# A nanobody on the surface of a cupin protein

The surface this nanobody covers belongs to a cupin domain-containing protein from a Gemmatimonadota bacterium. It comprises a patch of aromatic and aliphatic side chains, a polar loop of glutamine and serines, and a proline-rich C-terminal tail. None of these binders has been made or tested, so all structures and outcomes are predictions.

Target sequence: MAHCRSTRGANTLLALFLVAACTEAPPADAPAEDGATQLDAEVAVEPAAEANVFHPGDALPWGEPNNGMRYLALYGQSSAGGAPFVFRLEVQPGFELAPHTHPITEHMTVLSGNFFVGIGETFDRQAATAYGPGSYLAIAAGVPAYMWVEEETVVQVHGVGPLTTDFITPPEG

Starting nanobody: QVQLVESGGGLVQAGGSLRLSCAASGFSVSNYDMYWYRQAPGKEREWVAAILVLLGKAEYADSVKGRFTISRDNAKNTVYLQMNSLKPEDTAVYYCYVYIRGHYWGQGTQVTVSA

Predicted structure:
């Protein structure tokens, strides 16, 4: 709708129908899900007080292993909208992420191992690239990516939250 | 049609507790990260808590850590925010949020904590 009227195509017959409830019901249908209501709700986050953070490499507070993965929070929290975060994941062989997007740019640095990453909505191992230690990746908001490892791999992730995951095809149970 | 409907807000005295509910429809809460935000009068909306599917964990804003708990009931397709030890500073409209190829917010539920 927000485009210019090119020809002033007022070729509309004025047909006045009694559209009951055109002004009373809350909008609960597909138009609200075209993203207008939700896309206009750009998340505004009150800035947290910034603080210095120092993590000596020999005293990193890794979380407990869970399902072949350990989590290390370094700065902020990835769920905090509008706020910077940094964390690391240590993942074991068998780790795999199906094609998914995030609403923010995800920045990743490979610290050890090999991190396989492909771009697209279909998991295609032949189209992916292996990224070894020192590699840096930035996957733009809305771009679908998939990934896996074949050896123990550590990846550092940073960005401006929220790092929420939207799978192209939701996982099946 | 993704929809989120919050409930459970109200007036409570400082030190009290409330449990907020977010009933979801159009998607399964088991498949998506789910969030609580709040907005106090005159302030910008701020993140409160998240339950993260991939990481299998919950995260909390520092101001609520230890007092609030996010959880989900997949059978009821509902996410909860248990709020304990409430303070006047927790007074806000609380919103449920999900991102599914777009930002979706509930209508909000008012929580008022009197001194």
């Amino acid at each position: 709708m927000a485009h210019c009227r090119s020809t002033r195509g007022a070729n509309t017959l004025l047909a006045l129908f009694l559209v009951a409830a055109c002004t009373e019901a809350p909008p609960a249908d597909a138009p609200a899900e075209d993203g207008a209501t939700q896309l206009d709700a750009e998340v505004a986050v009150e800035p947290a007080a910034e603080a210095n953070v120092f993590h000596p490499g020999d005293a990193l507070p890794w979380g407990e292993p869970n399902n072949g993965m350990r989590y290390l929070a370094l700065y902020g929290q990835s769920s905090a909208g509008g706020a910077p975060f940094v964390f690391r994941l240590e993942v074991q062989p068998g780790f795999e992420l199906a094609p998914h997007t995030h609403p923010i740019t995800e920045h990743m640095t490979v610290l050890s191992g090999n991190f396989f990453v492909g771009i697209g909505e279909t998991f295609d191992r032949q189209a992916a690239t292996a990224y070894g230690p020192g590699s840096y990746l930035a996957i733009a908001a809305g771009v679908p990516a998939y990934m896996w490892v074949e050896e123990e791999t550590v990846v550092q992730v940073h960005g401006v939250g929220p790092l929420t995951t939207d799978f192209i095809t939701p996982p099946e149970g | 049609q993704v929809q989120l409907v919050e409930s459970g807000g109200g007036l409570v005295q400082a030190g009290g507790s409330l449990r907020l509910s977010c009933a979801a429809s159009g998607f399964s809460v088991s498949n998506y990260d789910m969030y609580w935000y709040r907005q106090a009068p005159g302030k910008e909306r701020e993140w409160v808590a998240a339950i993260l599917v991939l990481l299998g964990k919950a995260e909390y804003a520092d101001s609520v850590k230890g007092r609030f708990t996010i959880s989900r009931d997949n059978a009821k397709n509902t996410v909860y925010l248990q709020m304990n030890s409430l303070k006047p500073e927790d007074t806000a409209v609380y919103y449920c949020y999900v991102y599914i190829r777009g930002h979706y917010w509930g209508q909000g539920t008012q929580v008022t904590v009197s001194a």

Numbering runs sequentially along each chain and follows no antibody scheme. Each variant is built from, and compared with, the incumbent, the best design so far. Edited residues always belong to the binder, and their contact partners to the target.

## The hydrophobic patch and the polar loop

What follows from N31V/L54W, when Asn31 in CDR1 rests on the target's Pro171 and Leu54 in CDR2 on its Leu97? The pair is predicted to strengthen binding, and this variant becomes the incumbent. In an adjusted pose, Val31 covers Pro170 and Pro171, while Trp54 reaches Leu89, Phe95 and Leu97. Both probably bury more nonpolar surface, though their contributions cannot be separated.

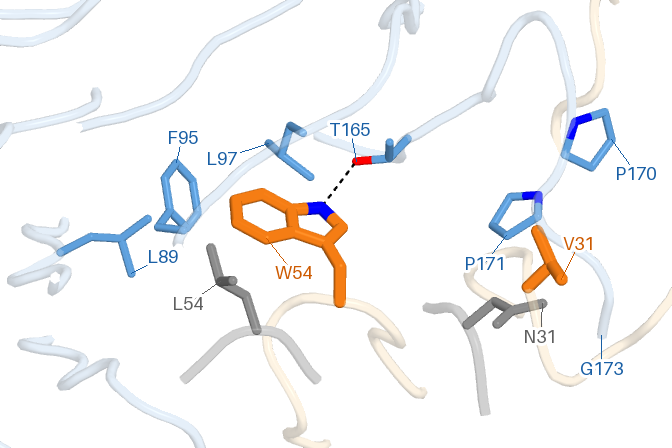
L54W and N31V (old side chains gray, new ones orange) with target residues in blue, including Leu89, Phe95, Leu97, Pro170 and Pro171. The close-ups each come from a single predicted structure, whose polar contacts are dashed; the text counts only contacts that most of the models share.

The binder's Glu59 hydrogen-bonds to Tyr71, Ser78 and Ser79, and its Tyr99 in CDR3 lies against Pro103, Thr164 and Asp166. How does E59R/Y99S fare? It is far inferior by the score and is discarded. The binder cannot be placed reliably, so there are no new contacts to read. Plausibly, a long, positive arginine cannot replace a hydrogen-bond acceptor among hydroxyl groups, but Ser99 may share the blame.

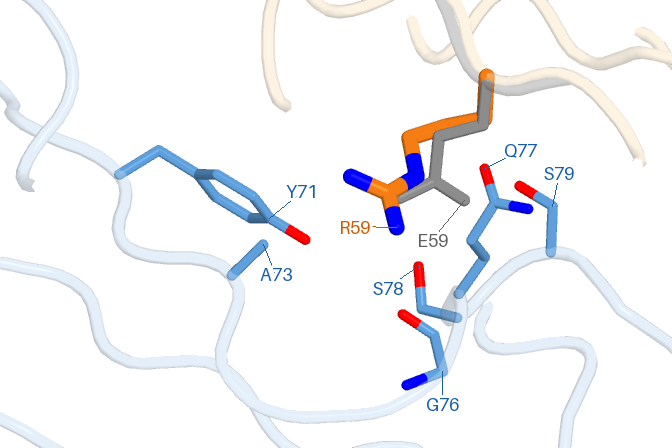
E59R, laid onto the earlier design's pose, near the target's Tyr71, Gln77, Ser78 and Ser79.

What about L55I/E59N, which shortens that same glutamate and reshapes a leucine touching Tyr71 and Leu89? This variant is expected to reduce affinity. The binder moves, leaving Ile55 just grazing Asn66, and Asn59 only faintly in contact with Tyr71, Gln77 and Ser79. Asparagine seems too short to keep the hydrogen bonds, and the lost nonpolar contacts may add to the cost.

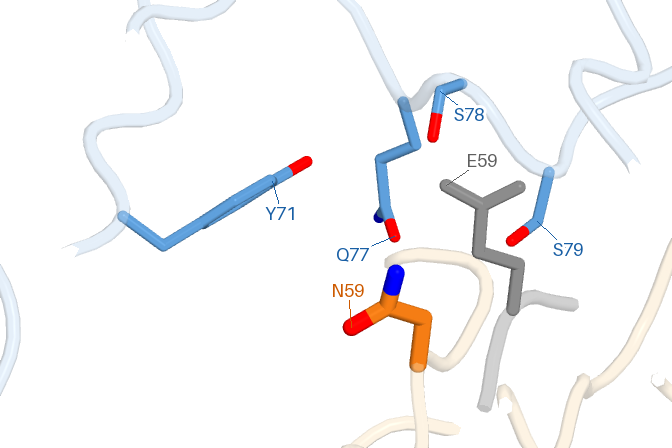
E59N beside the target's Tyr71, Gln77, Ser78 and Ser79.

On the binder, Ser28 has no steady partner, Tyr32 leans on Asp166, and Trp54 covers Leu89, Phe95 and Leu97. Where does S28T/Y32R/W54E lead? It is computed to be unfavorable. Thr28 remains unengaged, Arg32 forms a salt bridge with Asp166, and Glu54 hydrogen-bonds to Thr165 but keeps only Leu97 from the patch. The repositioned binder gains framework contacts while Glu59 loses its bonds to Ser78. Putting a charge on the hydrophobic patch may cost more than the new interactions return.

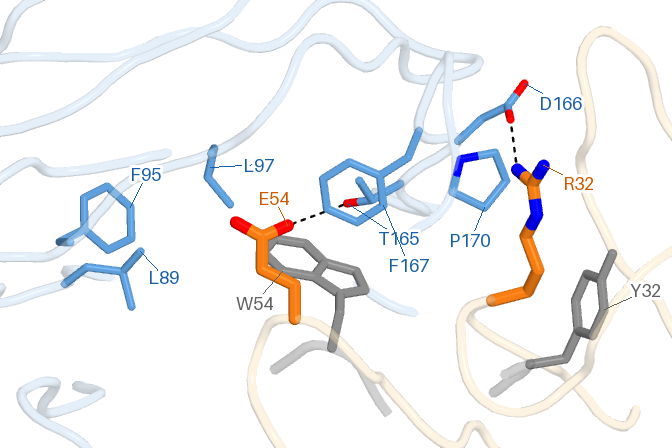
W54E and Y32R with the target's Leu89, Phe95, Leu97, Thr165 and Asp166.

## Around the target's Tyr71 and Asp166

What does K57V/Y99T do, given that Lys57 lies along Tyr71 and Tyr99 meets Pro103, Thr164 and Asp166? It is expected to enhance affinity, and both edits join the incumbent. Val57 keeps the Tyr71 contact, and Thr99 hydrogen-bonds to Asp166. As the binder resettles, its Leu55 reaches Phe87, though its Asp33 loses a bond to Thr164. The smaller side chains may together let CDR2 seat better.

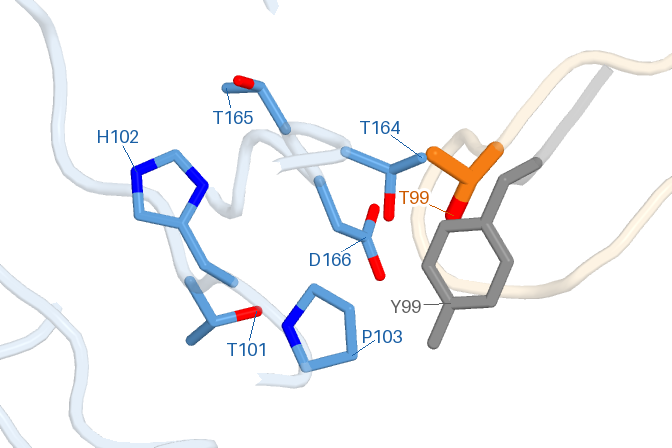
Y99T near the target's Pro103, Thr164, Thr165 and Asp166.

With the binder's Leu55 now against Tyr71, Phe87 and Leu89, and Glu59 bonded to Tyr71 and both serines, what comes of L55M/E59G? It is predicted to weaken binding greatly. Met55 keeps all the leucine's partners, but Gly59 merely brushes Gln77. The missing hydrogen bonds are therefore the likelier cause.

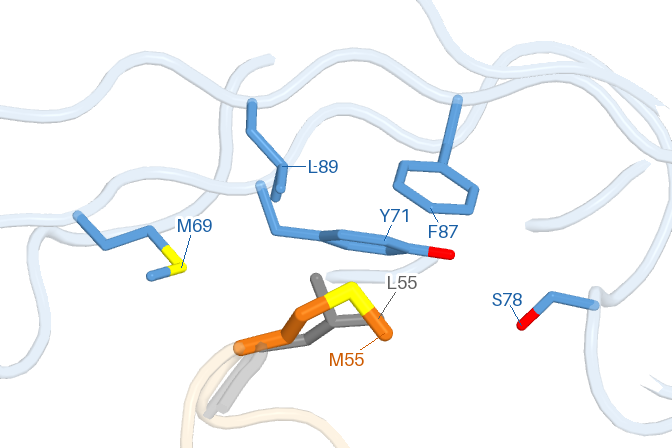
L55M, with the old binder laid onto the new pose, among the target's Met69, Tyr71, Phe87 and Leu89.

How does E59Q/I100V compare, removing the charge from that hydrogen-bond network and trimming an isoleucine that skims Asp166? The two designs are about level by the score, and the incumbent stays. Gln59 still bonds to Tyr71, Ser78 and Ser79, and Val100 remains marginal. This suggests that reach and hydrogen bonding matter more at position 59 than negative charge.

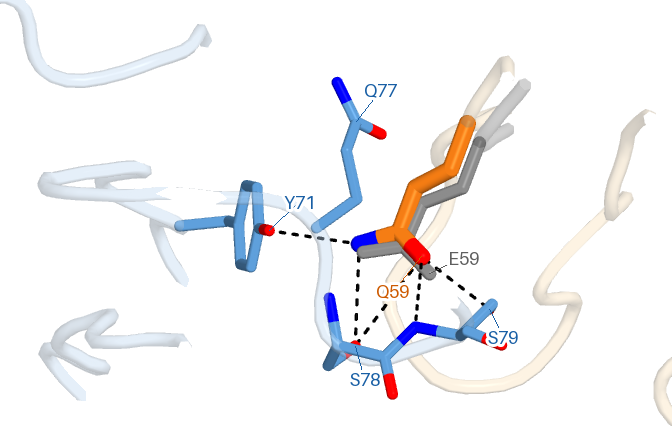
E59Q with the target's Tyr71, Gln77, Ser78 and Ser79.

The binder's Arg101 touches Ile168 and bonds through its backbone to Asp166. What if it changes along with the marginal Ile100 and with Leu55 in the hydrophobic patch, as L55W/I100K/R101V? Predicted binding is essentially unchanged, so the edits are not kept. Trp55 spreads over Met69, Tyr71, Leu89, Val91 and Phe95. Lys100 makes a backbone hydrogen bond with Phe167, and both it and Val101 meet Pro170. These gains may be offset by the contacts CDR3 gives up at Asp166.

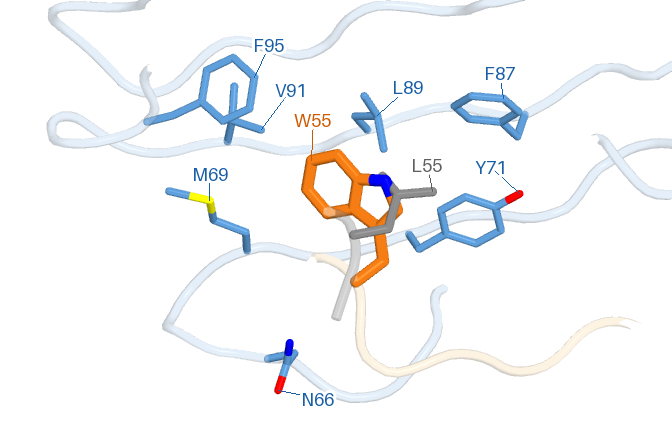
L55W amid the target's Met69, Tyr71, Phe87, Leu89, Val91 and Phe95.

What is the effect of L55V/V57N, where both old residues touch Tyr71 and Leu55 also reaches Phe87 and Leu89? The variant is inferior by the score. Val55 contacts only Met69 and Tyr71, Asn57 stays on Tyr71, and the binder's Trp54 slips off Leu97. Valine is probably too short to span the patch, and a polar amide may suit the tyrosine ring less well.

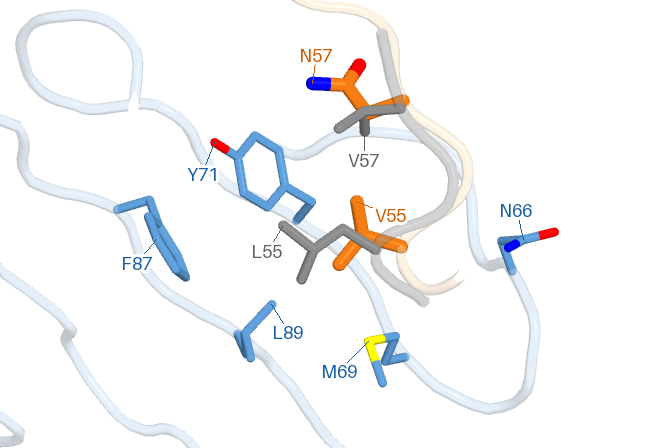
L55V and V57N near the target's Met69, Tyr71, Phe87 and Leu89.

In the incumbent, Tyr32 sits on Pro171, Trp54 on Leu97 and Phe167, and Leu55 on Tyr71, Phe87 and Leu89. What does Y32M/W54F/L55F bring? It is computed to be favorable and becomes the new incumbent. Met32 keeps Pro171, Phe54 meets Met69, Phe95 and Leu97, and Phe55 adds Met69 to the leucine's partners. The binder's Ile100 and Arg101 also settle onto Pro170. Neighboring phenyl rings plausibly fit the patch well, although no edit is tested alone.

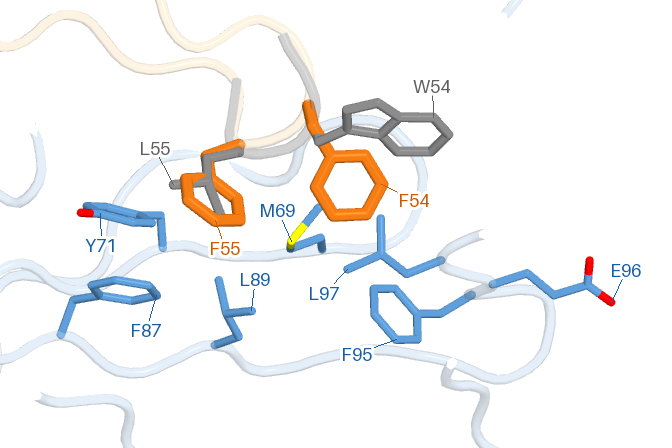
L55F and W54F with the target's Met69, Tyr71, Phe87, Leu89, Phe95 and Leu97.

## The C-terminal tail and the flanks of CDR2

How does S28N/M32W turn out, with Ser28 just within reach of Gly173 and Met32 resting on Pro171? It is predicted to weaken binding. Asn28 finds no lasting partner, while Trp32 contacts Phe167, Pro170 and Pro171, and the binder's Val31 loses Pro171. The bulky ring may win its contacts at its neighbor's expense.

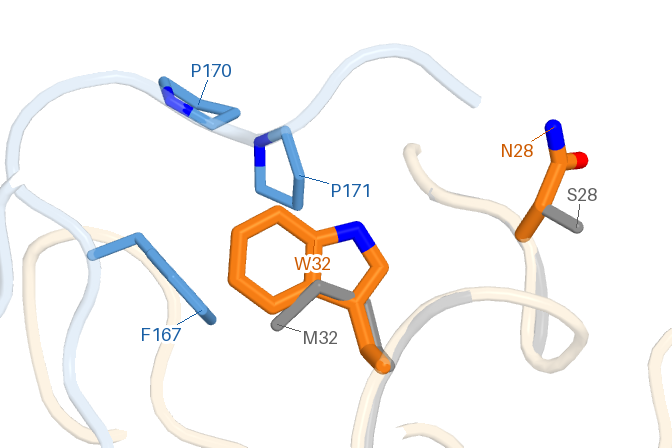
M32W and S28N, with the old binder laid onto the new pose, near the target's Phe167, Pro170 and Pro171.

The binder's Leu52 lightly brushes Ser78 and Ser79, and its Val53 does the same to Asn66. What happens with L52F/V53D? Affinity is expected to fall sharply. The new side chains make the same faint contacts, which leaves the result unexplained locally. Elsewhere, despite some gains, the binder's Tyr35 loses Ser79, Phe54 loses Met69 and Phe55 loses Phe87. Added bulk or charge may disturb how CDR2 sits.

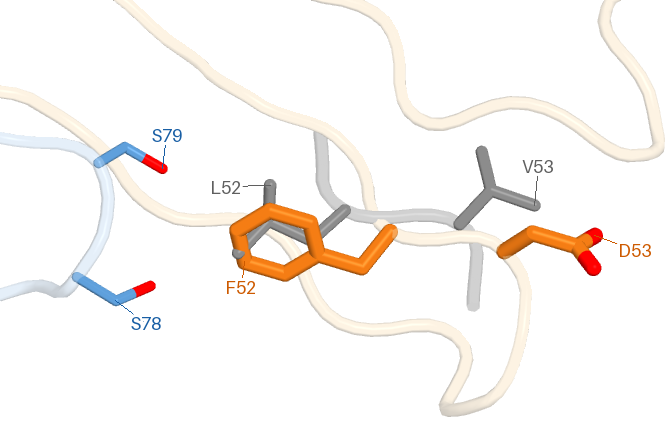
L52F and V53D with the target's Ser78 and Ser79.

And S28T/G56N, at positions that only graze Gly173 and Asn66, respectively? This pair is computed to be roughly neutral, and the incumbent stands. Thr28 and Asn56 each engage those partners more fully, but the binder's Glu59 loses its hydrogen bond to Tyr71. The gains and the loss may cancel.

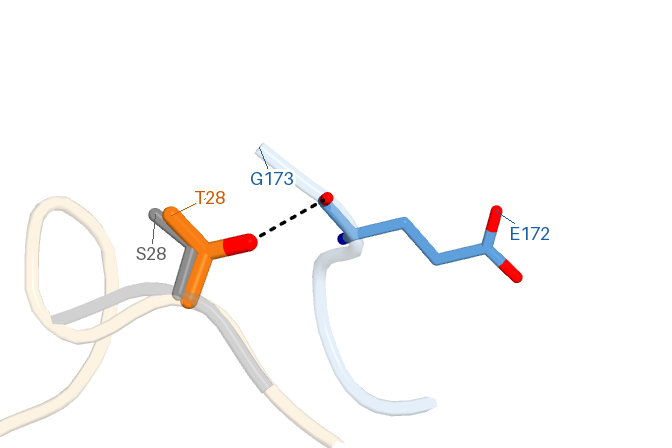
S28T beside the target's Glu172 and Gly173.

The binder's Met32 touches Pro171, while its Arg101 lies on Pro170 and hydrogen-bonds to Asp166 and the backbone of Ile168. What results from M32Y/R101G? The variant proves inferior by the score. Tyr32 contacts both prolines and bonds to the Pro171 backbone, but Gly101 retains only its own backbone bond to Asp166. Losing the arginine side chain, perhaps with added loop flexibility, is the likelier cost.

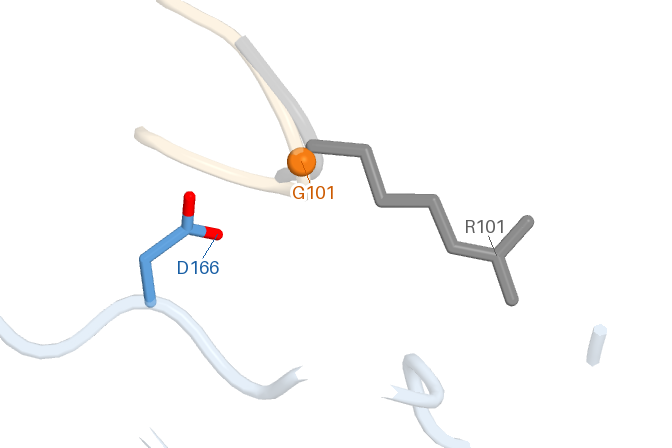
R101G, with the old binder laid onto the new pose, next to the target's Asp166.

What does V31E/G102L change, when Val31 lies along Pro171, Glu172 and Gly173, and Gly102 scarcely meets Asp166? It is expected to reduce affinity. Glu31 holds only Pro171, and Leu102 has no stable contact. The acidic end of the target may repel the new glutamate, while the leucine adds bulk with no evident return.

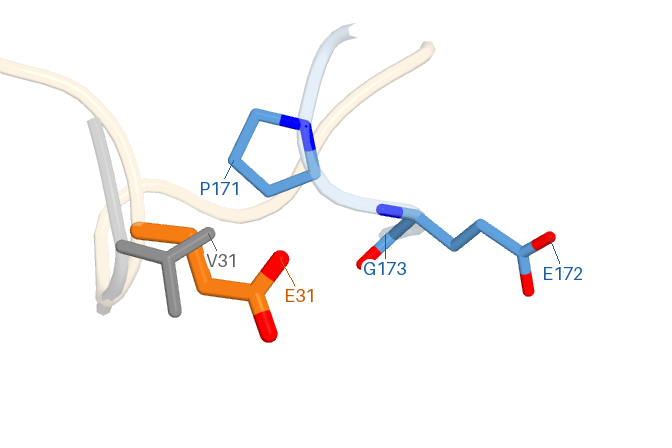
V31E near the target's Pro171, Glu172 and Gly173.

The binder's Ser28 and Val53 have faint contacts with Gly173 and Asn66, and its Glu59 bonds to Tyr71, Ser78 and Ser79. Where does S28N/V53H/E59N stand? It is computed to be strongly unfavorable. Asn28 rests on Gly173, His53 has no steady partner, and Asn59 bonds to Gln77 in place of the whole former network. The binder's Tyr35 also loses Ser79. Asparagine again appears too short, though His53 may contribute.

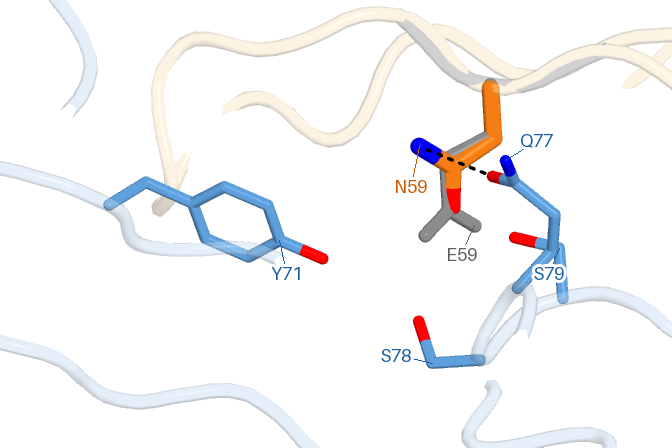
E59N, with the old binder laid onto the new pose, beside the target's Tyr71, Gln77, Ser78 and Ser79.

## The whole interface

The best design overall carries N31V/Y32M/L54F/L55F/K57V/Y99T. It is far superior to the starting nanobody by the score, and its interface is predicted with confidence.

Final sequence: QVQLVESGGGLVQAGGSLRLSCAASGFSVSVMDMYWYRQAPGKEREWVAAILVFFGVAEYADSVKGRFTISRDNAKNTVYLQMNSLKPEDTAVYYCYVTIRGHYWGQGTQVTVSA

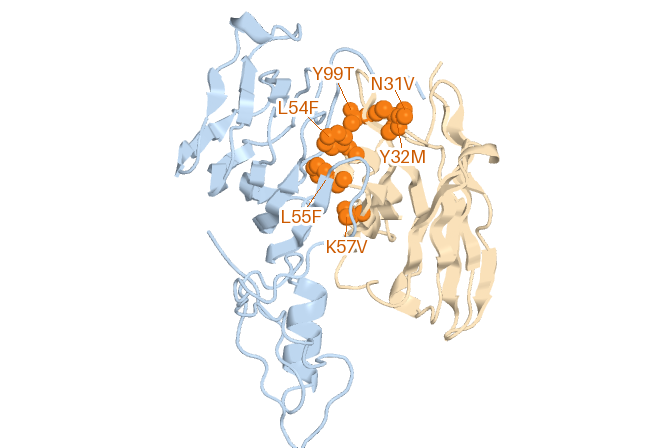
The final complex, with the target pale blue, the binder pale orange, and side chains that differ from the start as orange spheres.

The predictions favor large nonpolar side chains at binder positions 54 and 55. Paired phenylalanines there cover the target's Met69, Tyr71, Phe87, Leu89, Phe95 and Leu97, with the binder's Val57 alongside on Tyr71. At position 59 they favor glutamate or glutamine, long enough to hydrogen-bond to the target's Tyr71, Ser78 and Ser79. The binder's unedited Tyr35, Trp47 and Tyr60 also hold that polar loop.

Along the target's tail, the favored binder has moderately sized nonpolar residues at 31 and 32, a small threonine at 99 against Asp166, and Ile100 and Arg101 on Pro170. Arginine is not the only option, since a variant with Val101 holds level.

The choices to avoid are inferred from variants with several edits each: a short or positive residue at 59, an acid at 31, 53 or 54, valine or isoleucine at 55, tryptophan at 32, and glycine at 101. The predictions also favor leaving the binder's Leu52 and Val53 alone, however little of the target they touch.